# Reading a nanobody interface, swap by swap

The target is a polysaccharide deacetylase family protein from Streptomyces sp. SID5785, possibly just one domain of it. Nothing here has been tested at the bench: structures and effects on binding are all computed.

Target sequence: MTADEGPRAAAGEHFDNPGLLSALRELKVPATLFMTGRWADQYPAQARAIGSDPLFEVANHSYSHYAFTGDCYGLPTVPPARMRTDVEKAFTAFRTAGVRHVVPYFRFPGGCYDQQALRTLTPTGVTAVQWDVVSGDAFATDADAVRQQVLDGVRPGSVVVMHCTRSAAPTTERVVRSVVPELRRKGYRFVRVSQLIGSAPRA

Starting nanobody: QVQLVESGGGLVQPRGSLRLSCAASGFTSGIFLMSWYRQAPGKEREMVSTIGRSTGITNYSDSVKGRFTISRDNAKNTVYLHMNSLKPEDTAVYYCNAYAYRSEPWGQGTQVTVSS

In silico complex, binder last:
């Protein structure tokens, strides 16, 4: 299971939905959290708590949460000359906050990418991680619809995208509390992206 | 594991210069940032400088800006700290650190002493 800042989240919005994080901890669900550097700078104690939890790992969601392409949910765009800097500035913010469980994965803000952005980021050594199951939890008010979309889409090895910002994910806690036990009854195990990929760089 | 070995510390006169080196060995492909920290007697360890592995972009603490320069040689997995215009308050043990996947290794430290 993976969680991002929502595609239209305001700058400075809390990344940590406390209900969602509590549910993941209580259910013992390992997760990869694609965190922005701007959030880690603004809320360093919360970033440190997430990045020190053995259930979680922190992946890169850029510093700015600007889009790396044009025309992406109305997000401002990172100029190509600043794309590598934006990604690396997120790692700097994680280091400053004391995030320990950092992984070399990147998810594009808004999910928008092209071949130029991919080539530009190659020297950073990050692996771009997308998804195969969209939960539909961004701004959803119908938890049963979100639940059903996840259950219908999941296959062995699936990467499910959800949103952990408080404004982007109003129903996500309820969905996790119902979906996780159901998938476990069906024989699914939850792992972090680093466990799924299996060949992540060693420190 | 990544291992870090510092060298280049020593005794120097005020306004003198030193160059510290930090060689990384082992498996280094998961390093995001390299940094220098220092710890003076009775003080907490503080950041001195960082350098990004990909961009080479540097950051410095205010206390060393304009006097210290961090640099890298990625082919040798080595970072350097060029210290100029040294002051007695720069006396400390200097530590190399890597911010890396699955580890955050520290070097053993190298002593820098600026005499009066």
């Amino acid at each position: 299971m993976t969680a991002d800042e929502g595609p239209r989240a305001a700058a400075g919005e809390h990344f940590d939905n406390p209900g969602l994080l509590s549910a993941l901890r209580e259910l013992k669900v390992p997760a990869t959290l694609f965190m922005t550097g701007r959030w880690a700078d603004q809320y360093p104690a919360q970033a440190r708590a997430i990045g020190s939890d053995p259930l979680f790992e922190v992946a890169n969601h850029s510093y700015s949460h600007y889009a790396f392409t044009g025309d992406c949910y109305g997000l401002p765009t990172v100029p190509p000359a600043r794309m590598r800097t934006d990604v690396e500035k997120a790692f700097t913010a994680f280091r400053t906050a004391g995030v320990r469980h950092v992984v070399p994965y990147f998810r594009f803000p808004g999910g928008c990418y092209d071949q130029q952005a991919l080539r530009t980021l190659t020297p950073t050594g990050v692996t771009a991680v997308q998804w195969d199951v969209v939960s539909g939890d961004a701004f959803a008010t119908d938890a049963d619809a979100v639940r059903q979309q996840v259950l219908d889409g999941v296959r062995p090895g699936s990467v499910v995208v959800m949103h952990c910002t408080r404004s982007a994910a109003p129903t996500t806690e309820r969905v996790v509390r119902s979906v996780v036990p159901e998938l476990r009854r069906k024989g699914y195990r939850f792992v972090r992206v680093s466990q799924l990929i299996g060949s992540a760089p060693r420190a | 594991q990544v291992q870090l070995v510092e060298s280049g510390g020593g005794l120097v006169q005020p306004r003198g210069s030193l160059r510290l080196s930090c060689a990384a060995s082992g498996f280094t492909s998961g390093i995001f940032l390299m940094s220098w920290y220092r710890q003076a007697p009775g003080k907490e360890r503080e950041m001195v400088s960082t350098i990004g592995r990909s961009t080479g972009i540097t950051n410095y603490s205010d206390s060393v800006k304009g006097r210290f320069t961090i640099s890298r040689d990625n082919a040798k997995n080595t970072v350097y700290l060029h210290m100029n215009s040294l002051k007695p308050e720069d006396t400390a043990v200097y530590y190399c650190n890597a911010y890396a996947y699955r580890s955050e290794p520290w070097g053993q430290g190298t002593q820098v002493t600026v005499s009066s």

Numbering runs sequentially along each chain, without an antibody scheme. Swaps are always in the binder, and the residues they touch are the target's.

The nanobody starts out against a target helix and the loop that follows it. CDR1 rests around the target's Phe91 and Thr92, CDR2 hydrogen-bonds to Glu88, and CDR3 lies along Val102 to Pro104. The target's Arg95 meets the binder's Tyr37, Asn97 and Glu104. This is our first working design, and each variant is judged against the working design of the moment.

## 1. L33G/T55V

In CDR1, Leu33 packs against the target's Thr92 and Arg95. In CDR2, Thr55 touches Arg84 and hydrogen-bonds to Glu88. Do these swaps push affinity up or down?

Prediction: Down, so we keep the working design.

Gly33 offers the target's Arg95 only a backbone hydrogen bond, while Val55 keeps its packing and backbone bond but has no hydroxyl for Glu88. Losing the leucine's bulk may be the cost, though the swaps aren't separated.

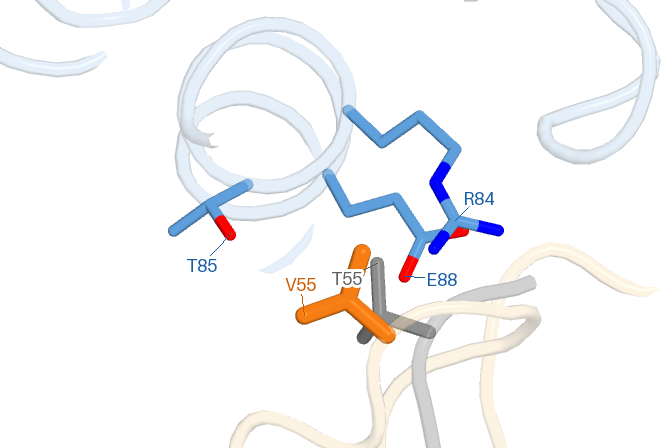
T55V beside target Arg84, Thr85 and Glu88, with the old side chain gray, the new one orange and target residues blue. The close-ups each come from a single predicted structure, whose polar contacts are dashed; a bond that most other predictions lack is treated as absent in the text.

## 2. F32I/I57Y/Y101F

Phe32 in CDR1 contacts the target's Phe91, Val102 and Pro104, and Ile57 in CDR2 touches Thr85. Tyr101 in CDR3 covers Val103, Pro104, Ala200 and Pro201. Any binding penalty?

Prediction: None, and no bonus either. The working design stays.

Ile32 and Phe101 remain on the hydrophobic patch, and Tyr57 reaches the target's Lys89 and Thr92. Nonpolar contact seems to be rearranged without much net change.

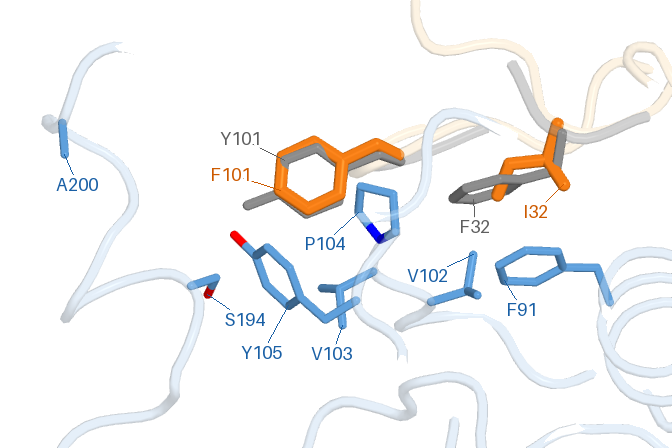
Y101F and F32I with target Phe91, Val102, Val103 and Pro104.

## 3. Y101F/R102G

Tyr101 lies on the target's Val103 and Pro104, while neighboring Arg102 only grazes Val102. What do these swaps do to affinity?

Prediction: Nothing meaningful, and neither is kept.

Phe101 holds the same two partners and adds Ser194, while Gly102 has no lasting contact. Both the tyrosine hydroxyl and the arginine side chain look dispensable.

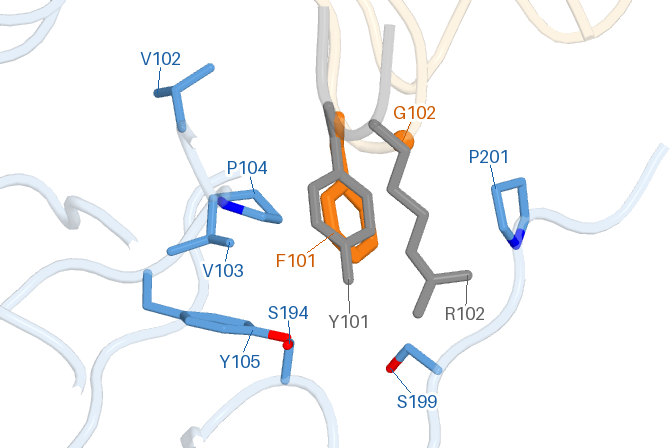
Y101F and R102G near target Val102, Val103, Pro104 and Ser194.

## 4. F32Y/Y99P

Phe32 sits against the target's Phe91. Tyr99 in CDR3 packs against Phe94, Arg95 and Val102 and hydrogen-bonds to the backbone of Val99. True or false: this variant would favor binding.

Prediction: False; it would strongly disfavor binding, and we drop it.

No reliable pose emerges, so any explanation is tentative. Proline removes a well-connected ring and constrains the backbone, while Tyr32 brings a hydroxyl to a greasy patch.

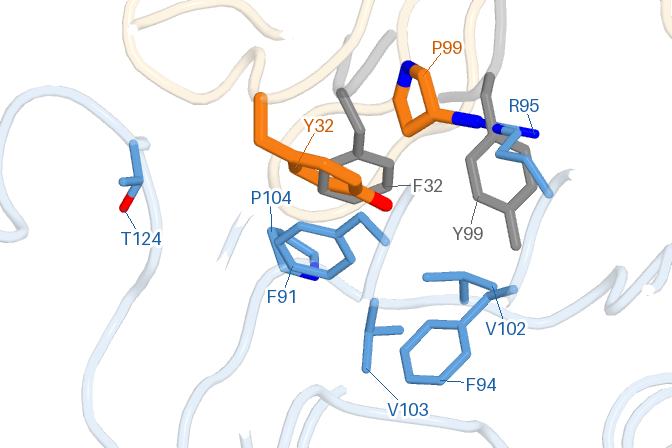
F32Y and Y99P with target Phe91, Phe94, Arg95 and Val102.

## 5. F32G/R53Y

Phe32 covers the target's Phe91, Val102 and Pro104, and Arg53 in CDR2 bonds to Glu88 through its backbone. Does this pair improve, impair or maintain binding?

Prediction: It likely impairs binding severely. The working design stands.

The binder can't be placed with confidence. Glycine would leave the hydrophobic patch uncovered, although Tyr53 may share the blame.

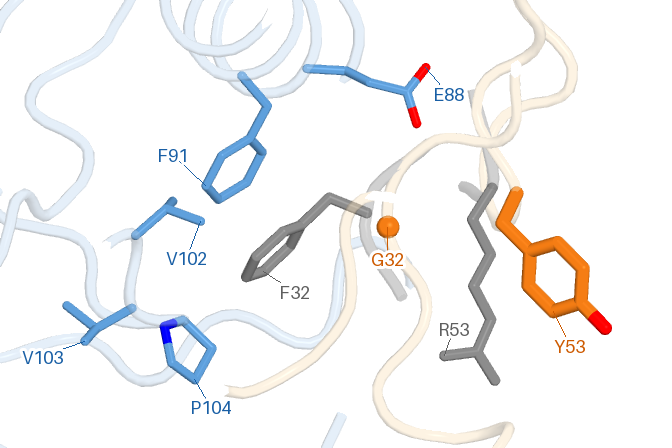
F32G and R53Y, laid onto the earlier pose, near target Glu88, Phe91 and Val102.

## 6. F32W/Y99R/Y101R

The binder's Phe32, Tyr99 and Tyr101 together span the target's Phe91, Phe94 and Val102 to Pro104. Which way does affinity move?

Prediction: Far down, so nothing carries forward.

There is no dependable pose to inspect. Plausibly, the arginines put charge on a largely nonpolar surface close to the target's own Arg95, and tryptophan may crowd it.

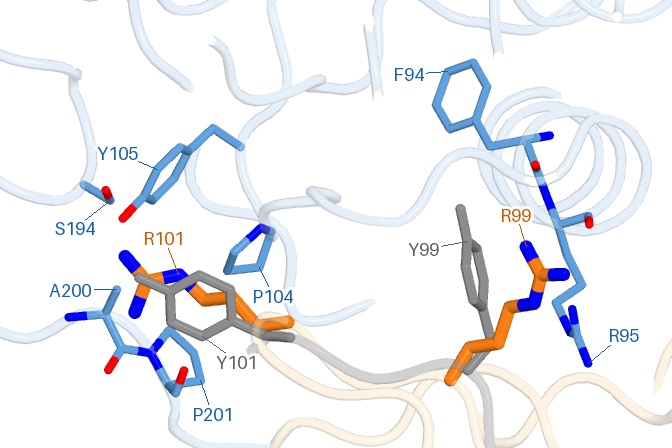
Y99R and Y101R, laid onto the earlier pose, near target Phe94, Arg95 and Pro104.

## 7. G30N/F32I/Y101F

Gly30 in CDR1 brushes the target's Pro201, while Phe32 and Tyr101 share Pro104. Is there a binding penalty here?

Prediction: None; it's a bonus. This becomes the working design.

Ile32 contacts the target's Phe91 and Val102, and Phe101 spreads across Phe91 and Val102 to Pro104. The two may fit well together, but they also appeared in the neutral variant 2, alongside I57Y. Asn30 has no steady partner, so the contacts don't fully explain the gain.

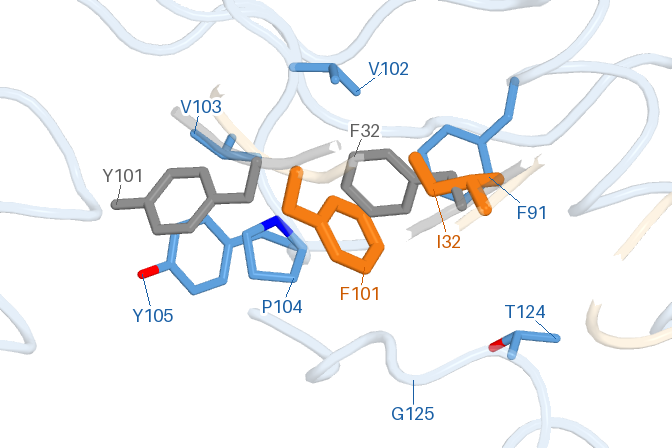
Y101F and F32I against target Phe91, Val102, Val103 and Pro104.

## 8. T55G/E104D

Thr55 touches the target's Arg84 and hydrogen-bonds to Glu88. Glu104 in CDR3 forms a salt bridge with Arg95. What happens to affinity?

Prediction: It rises, and both swaps join the working design.

The shorter Asp104 keeps the salt bridge. Gly55 makes no steady contact, but the binder's Arg53 regains a backbone bond to Glu88 that lapsed in variant 7. Glycine may let CDR2 settle better, with Ser54 and Thr58 now well engaged, though neither swap is tested alone.

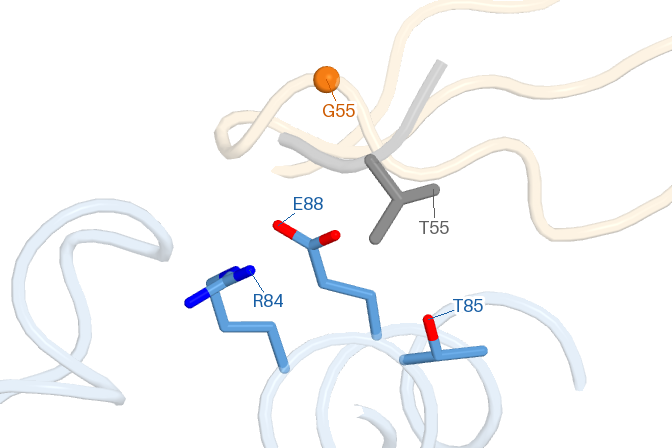
T55G beside target Arg84, Thr85 and Glu88.

## 9. I32F/Y99Q/F101I

Ile32 contacts the target's Phe91, Val102 and Pro104. Tyr99 lies against Phe94, Arg95 and Val102, and Phe101 against Val103, Pro104 and Ser194. True or false: binding would benefit.

Prediction: False; it would suffer greatly. We discard the variant.

Phe32 keeps the same partners, but Gln99 touches only Arg95 and Ile101 only Pro104. The lost CDR3 rings are the likely cause, since their replacements cover less surface.

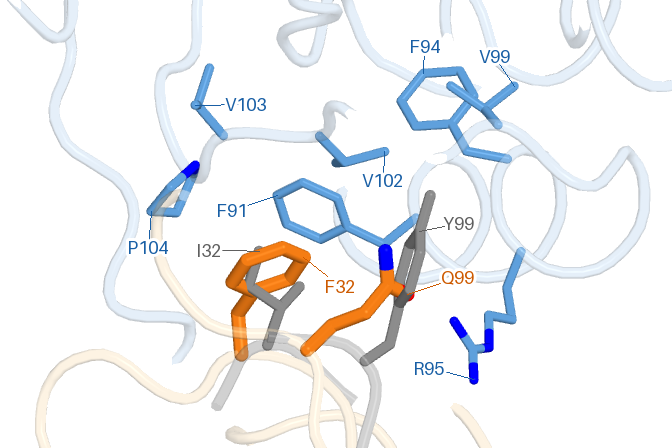
I32F and Y99Q with target Phe91, Phe94, Arg95 and Val102.

## 10. T58V/Y99F

Thr58 packs against the target's Glu88, Lys89 and Thr92, hydrogen-bonding to the last. Tyr99 bonds to the backbone of Val99. Is binding improved, impaired or maintained?

Prediction: Likely maintained, with no change to the working design.

Phe99 loses the hydrogen bond but keeps the packing, suggesting that the ring matters more than the hydroxyl. Val58 disengages, perhaps offset by new backbone bonds from the binder's Gly56 and Ile57 to the helix.

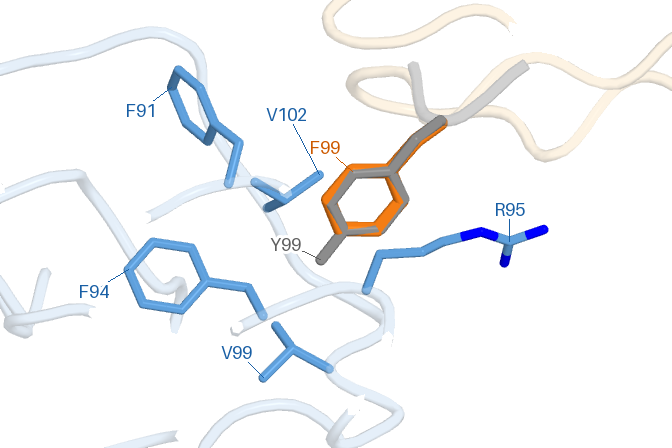
Y99F among target Phe94, Arg95, Val99 and Val102.

## 11. L33T/N97K/Y99T

Leu33 touches the target's Phe91 and Thr92, Asn97 hydrogen-bonds to Arg95, and Tyr99 lies against Phe94 and Arg95. Would you expect affinity to go up or down?

Prediction: Sharply down, and the swaps are left behind.

No convincing pose is found. The threonines offer less hydrophobic surface, and lysine could repel the target's Arg95.

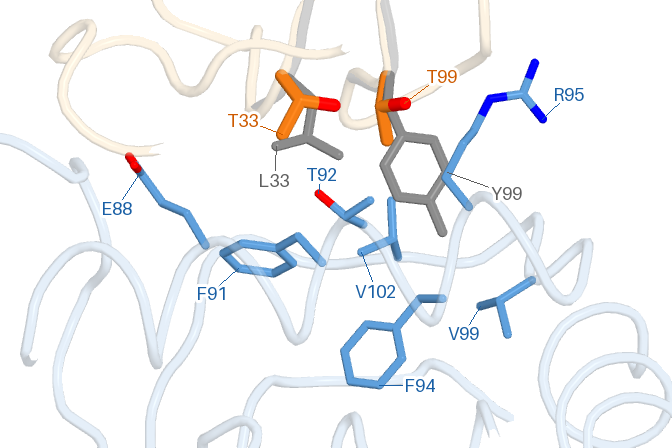
Y99T and L33T, laid onto the earlier pose, near target Phe91, Thr92, Phe94 and Arg95.

## 12. T50D/F101L

Thr50 in CDR2 only skims the target's Thr92, while Phe101 covers Val103, Pro104 and Ser194. Do these swaps cost any binding?

Prediction: Yes, a large penalty. The working design holds.

Asp50 gains a salt bridge to the target's Arg95, but Leu101 retains only Val103. Losing the ring may outweigh the bridge, or the new carboxylate may be costly to bury.

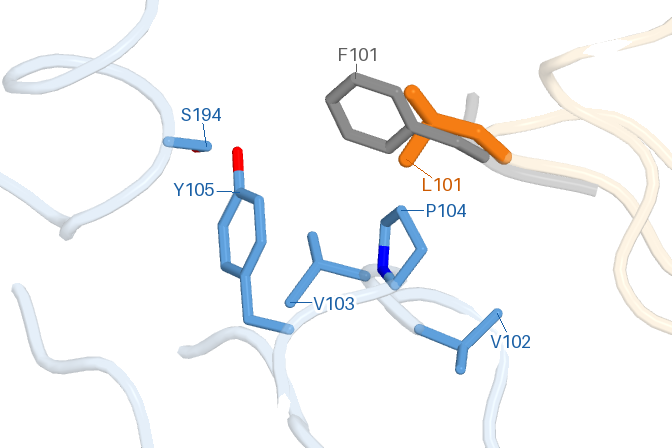
F101L beside target Val103, Pro104 and Ser194.

## 13. I32Y/S54I/D104Q

Ile32 rests on the target's Phe91 patch, and Asp104 pairs with Arg95. Ser54 touches Arg84 and Thr124 and hydrogen-bonds to Glu88 and the backbone of Pro123. How does affinity respond?

Prediction: It falls steeply, so we pass on this variant.

Tyr32 keeps its partners. Ile54 loses the side-chain bond to Glu88 and the backbone bond to Pro123, and Gln104 trades the salt bridge for contact with the target's Arg100. These polar losses probably add up.

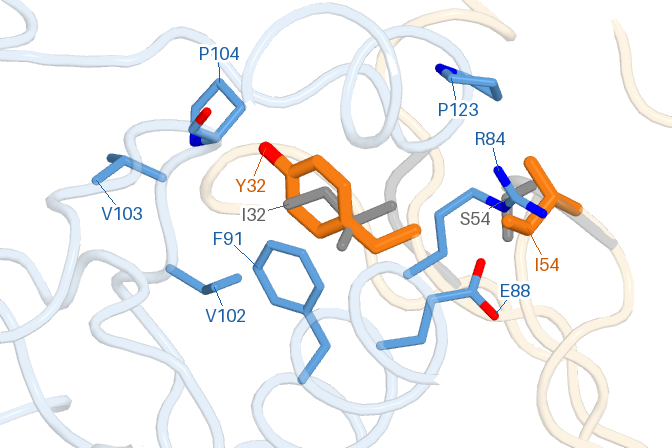
S54I and I32Y with target Arg84, Glu88, Phe91 and Pro123.

## 14. I32F/G52S/G55T

Ile32 touches the target's Phe91, Gly52 has only a glancing contact with Glu88, and Gly55 has no steady partner. True or false: these larger side chains would help binding.

Prediction: False; they would hurt it badly. None is kept.

Ser52 bonds to Glu88 and Thr55 reaches Pro123 and Thr124, but the pose shifts and Phe32 slips off Phe91. Added bulk in CDR2 may push the binder out of place.

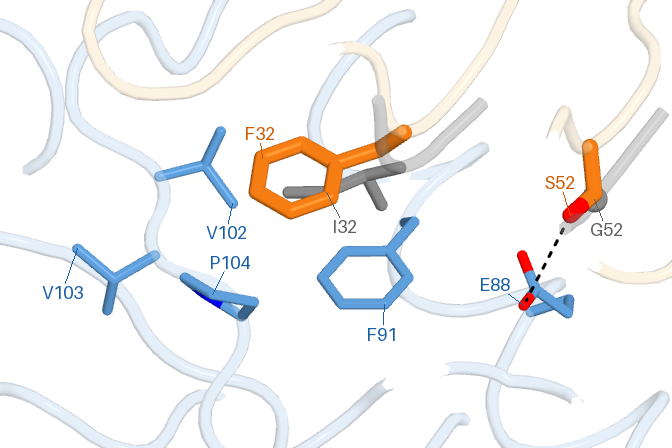
I32F and G52S near target Glu88, Phe91 and Val102.

## 15. R53Y/N97W/Y99L

Arg53 contacts the target's Glu88 and Thr124, Asn97 bonds to Arg95, and Tyr99 packs against Phe94, Arg95 and Val102. Will binding improve, worsen or hold?

Prediction: It likely worsens a great deal, leaving the working design in place.

The pose is too uncertain to read. Tryptophan may not fit beside the target's Arg95, and leucine lacks the flat face of a ring.

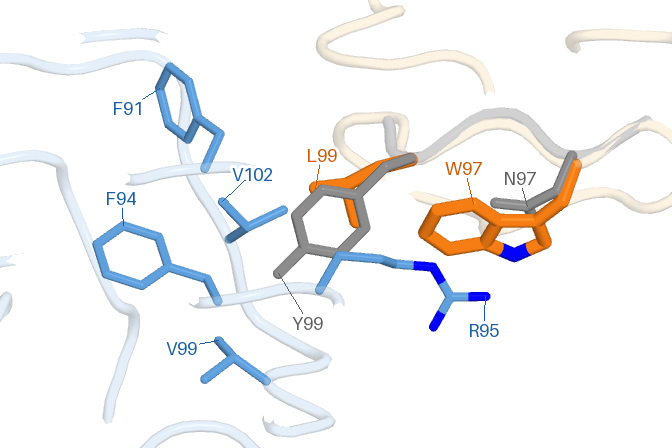
Y99L and N97W, laid onto the earlier pose, near target Phe94, Arg95 and Val102.

## 16. I32F/I57V/R102G

Ile32 contacts the target's Phe91, Val102 and Pro104, while the binder's Ile57 and Arg102 have no steady partners. Up or down for affinity?

Prediction: Neither direction, it seems. We keep the working design.

Phe32 adds the target's Val103 and Val57 picks up Glu88 and Lys89, while the binder's Thr58 loses contacts. Phenylalanine looks acceptable at 32, which points toward the other swaps in variants 9 and 14.

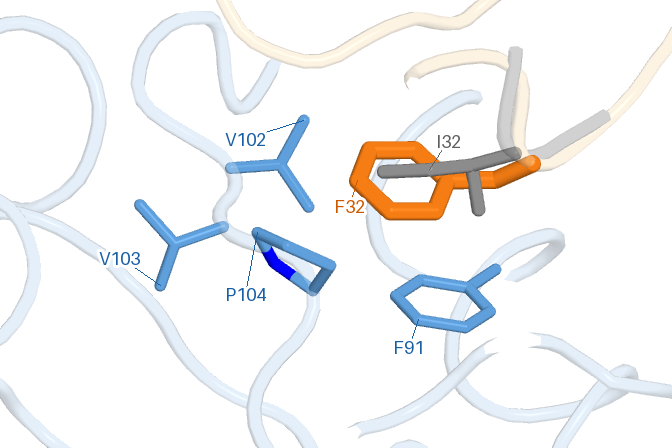
I32F against target Phe91, Val102, Val103 and Pro104.

## 17. S54P/Y99F

Ser54 hydrogen-bonds to the target's Glu88 and Pro123, and Tyr99 to the backbone of Val99. Any price to pay in binding?

Prediction: Yes, a heavy one, and the variant is set aside.

Phe99 packs as it did in the neutral variant 10, so suspicion falls on Pro54, which makes only a backbone bond to the target's Arg84. Proline has neither serine's hydroxyl nor its backbone NH.

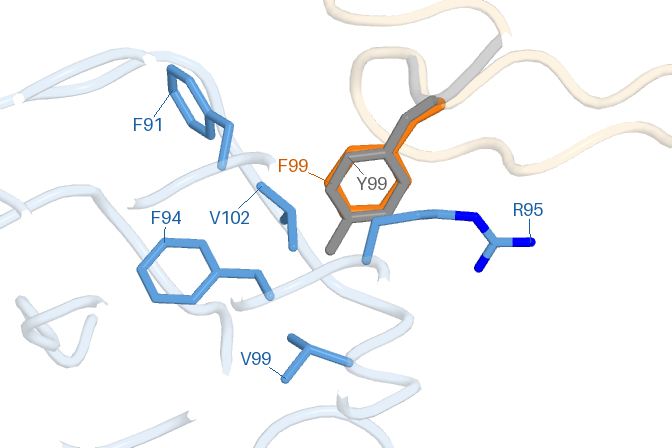
Y99F with target Phe94, Arg95, Val99 and Val102.

## What the target wants

The best design is variant 8, carrying G30N/F32I/T55G/Y101F/E104D. It has a confidently modelled interface and is predicted to bind far better than the start.

Final sequence: QVQLVESGGGLVQPRGSLRLSCAASGFTSNIILMSWYRQAPGKEREMVSTIGRSGGITNYSDSVKGRFTISRDNAKNTVYLHMNSLKPEDTAVYYCNAYAFRSDPWGQGTQVTVSS

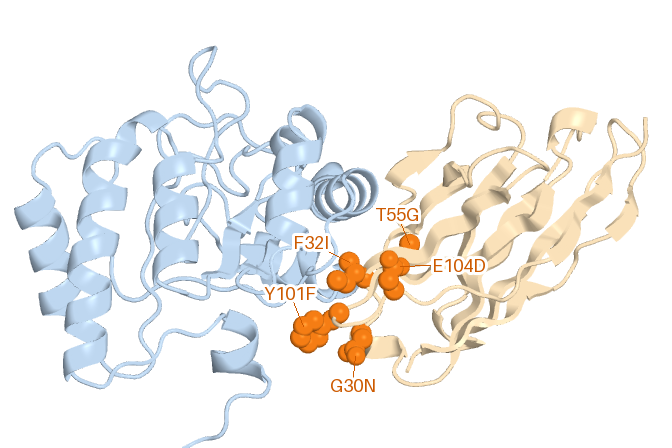
The final complex, with the target pale blue, the binder pale orange and side chains that differ from the start as orange spheres.

The predictions favor hydrophobic cover for the target's Phe91, Phe94 and Val102 to Pro104. On the binder, that means isoleucine or phenylalanine at 32, leucine at 33, and tyrosine or phenylalanine at 99 and 101. They also favor polar partners for the target's charges: Asn97 and an acid at 104 for Arg95, and Ser54 in a compact CDR2, with glycines at 52 and 55, for Glu88. Binder positions 57, 58 and 102 look more forgiving.

Since swaps always came in groups, the warnings are inferences. The predictions argue against giving up the rings at 99 and 101, placing positive charge near the target's Arg95, replacing Ser54 with a nonpolar residue, or crowding CDR2 against the helix.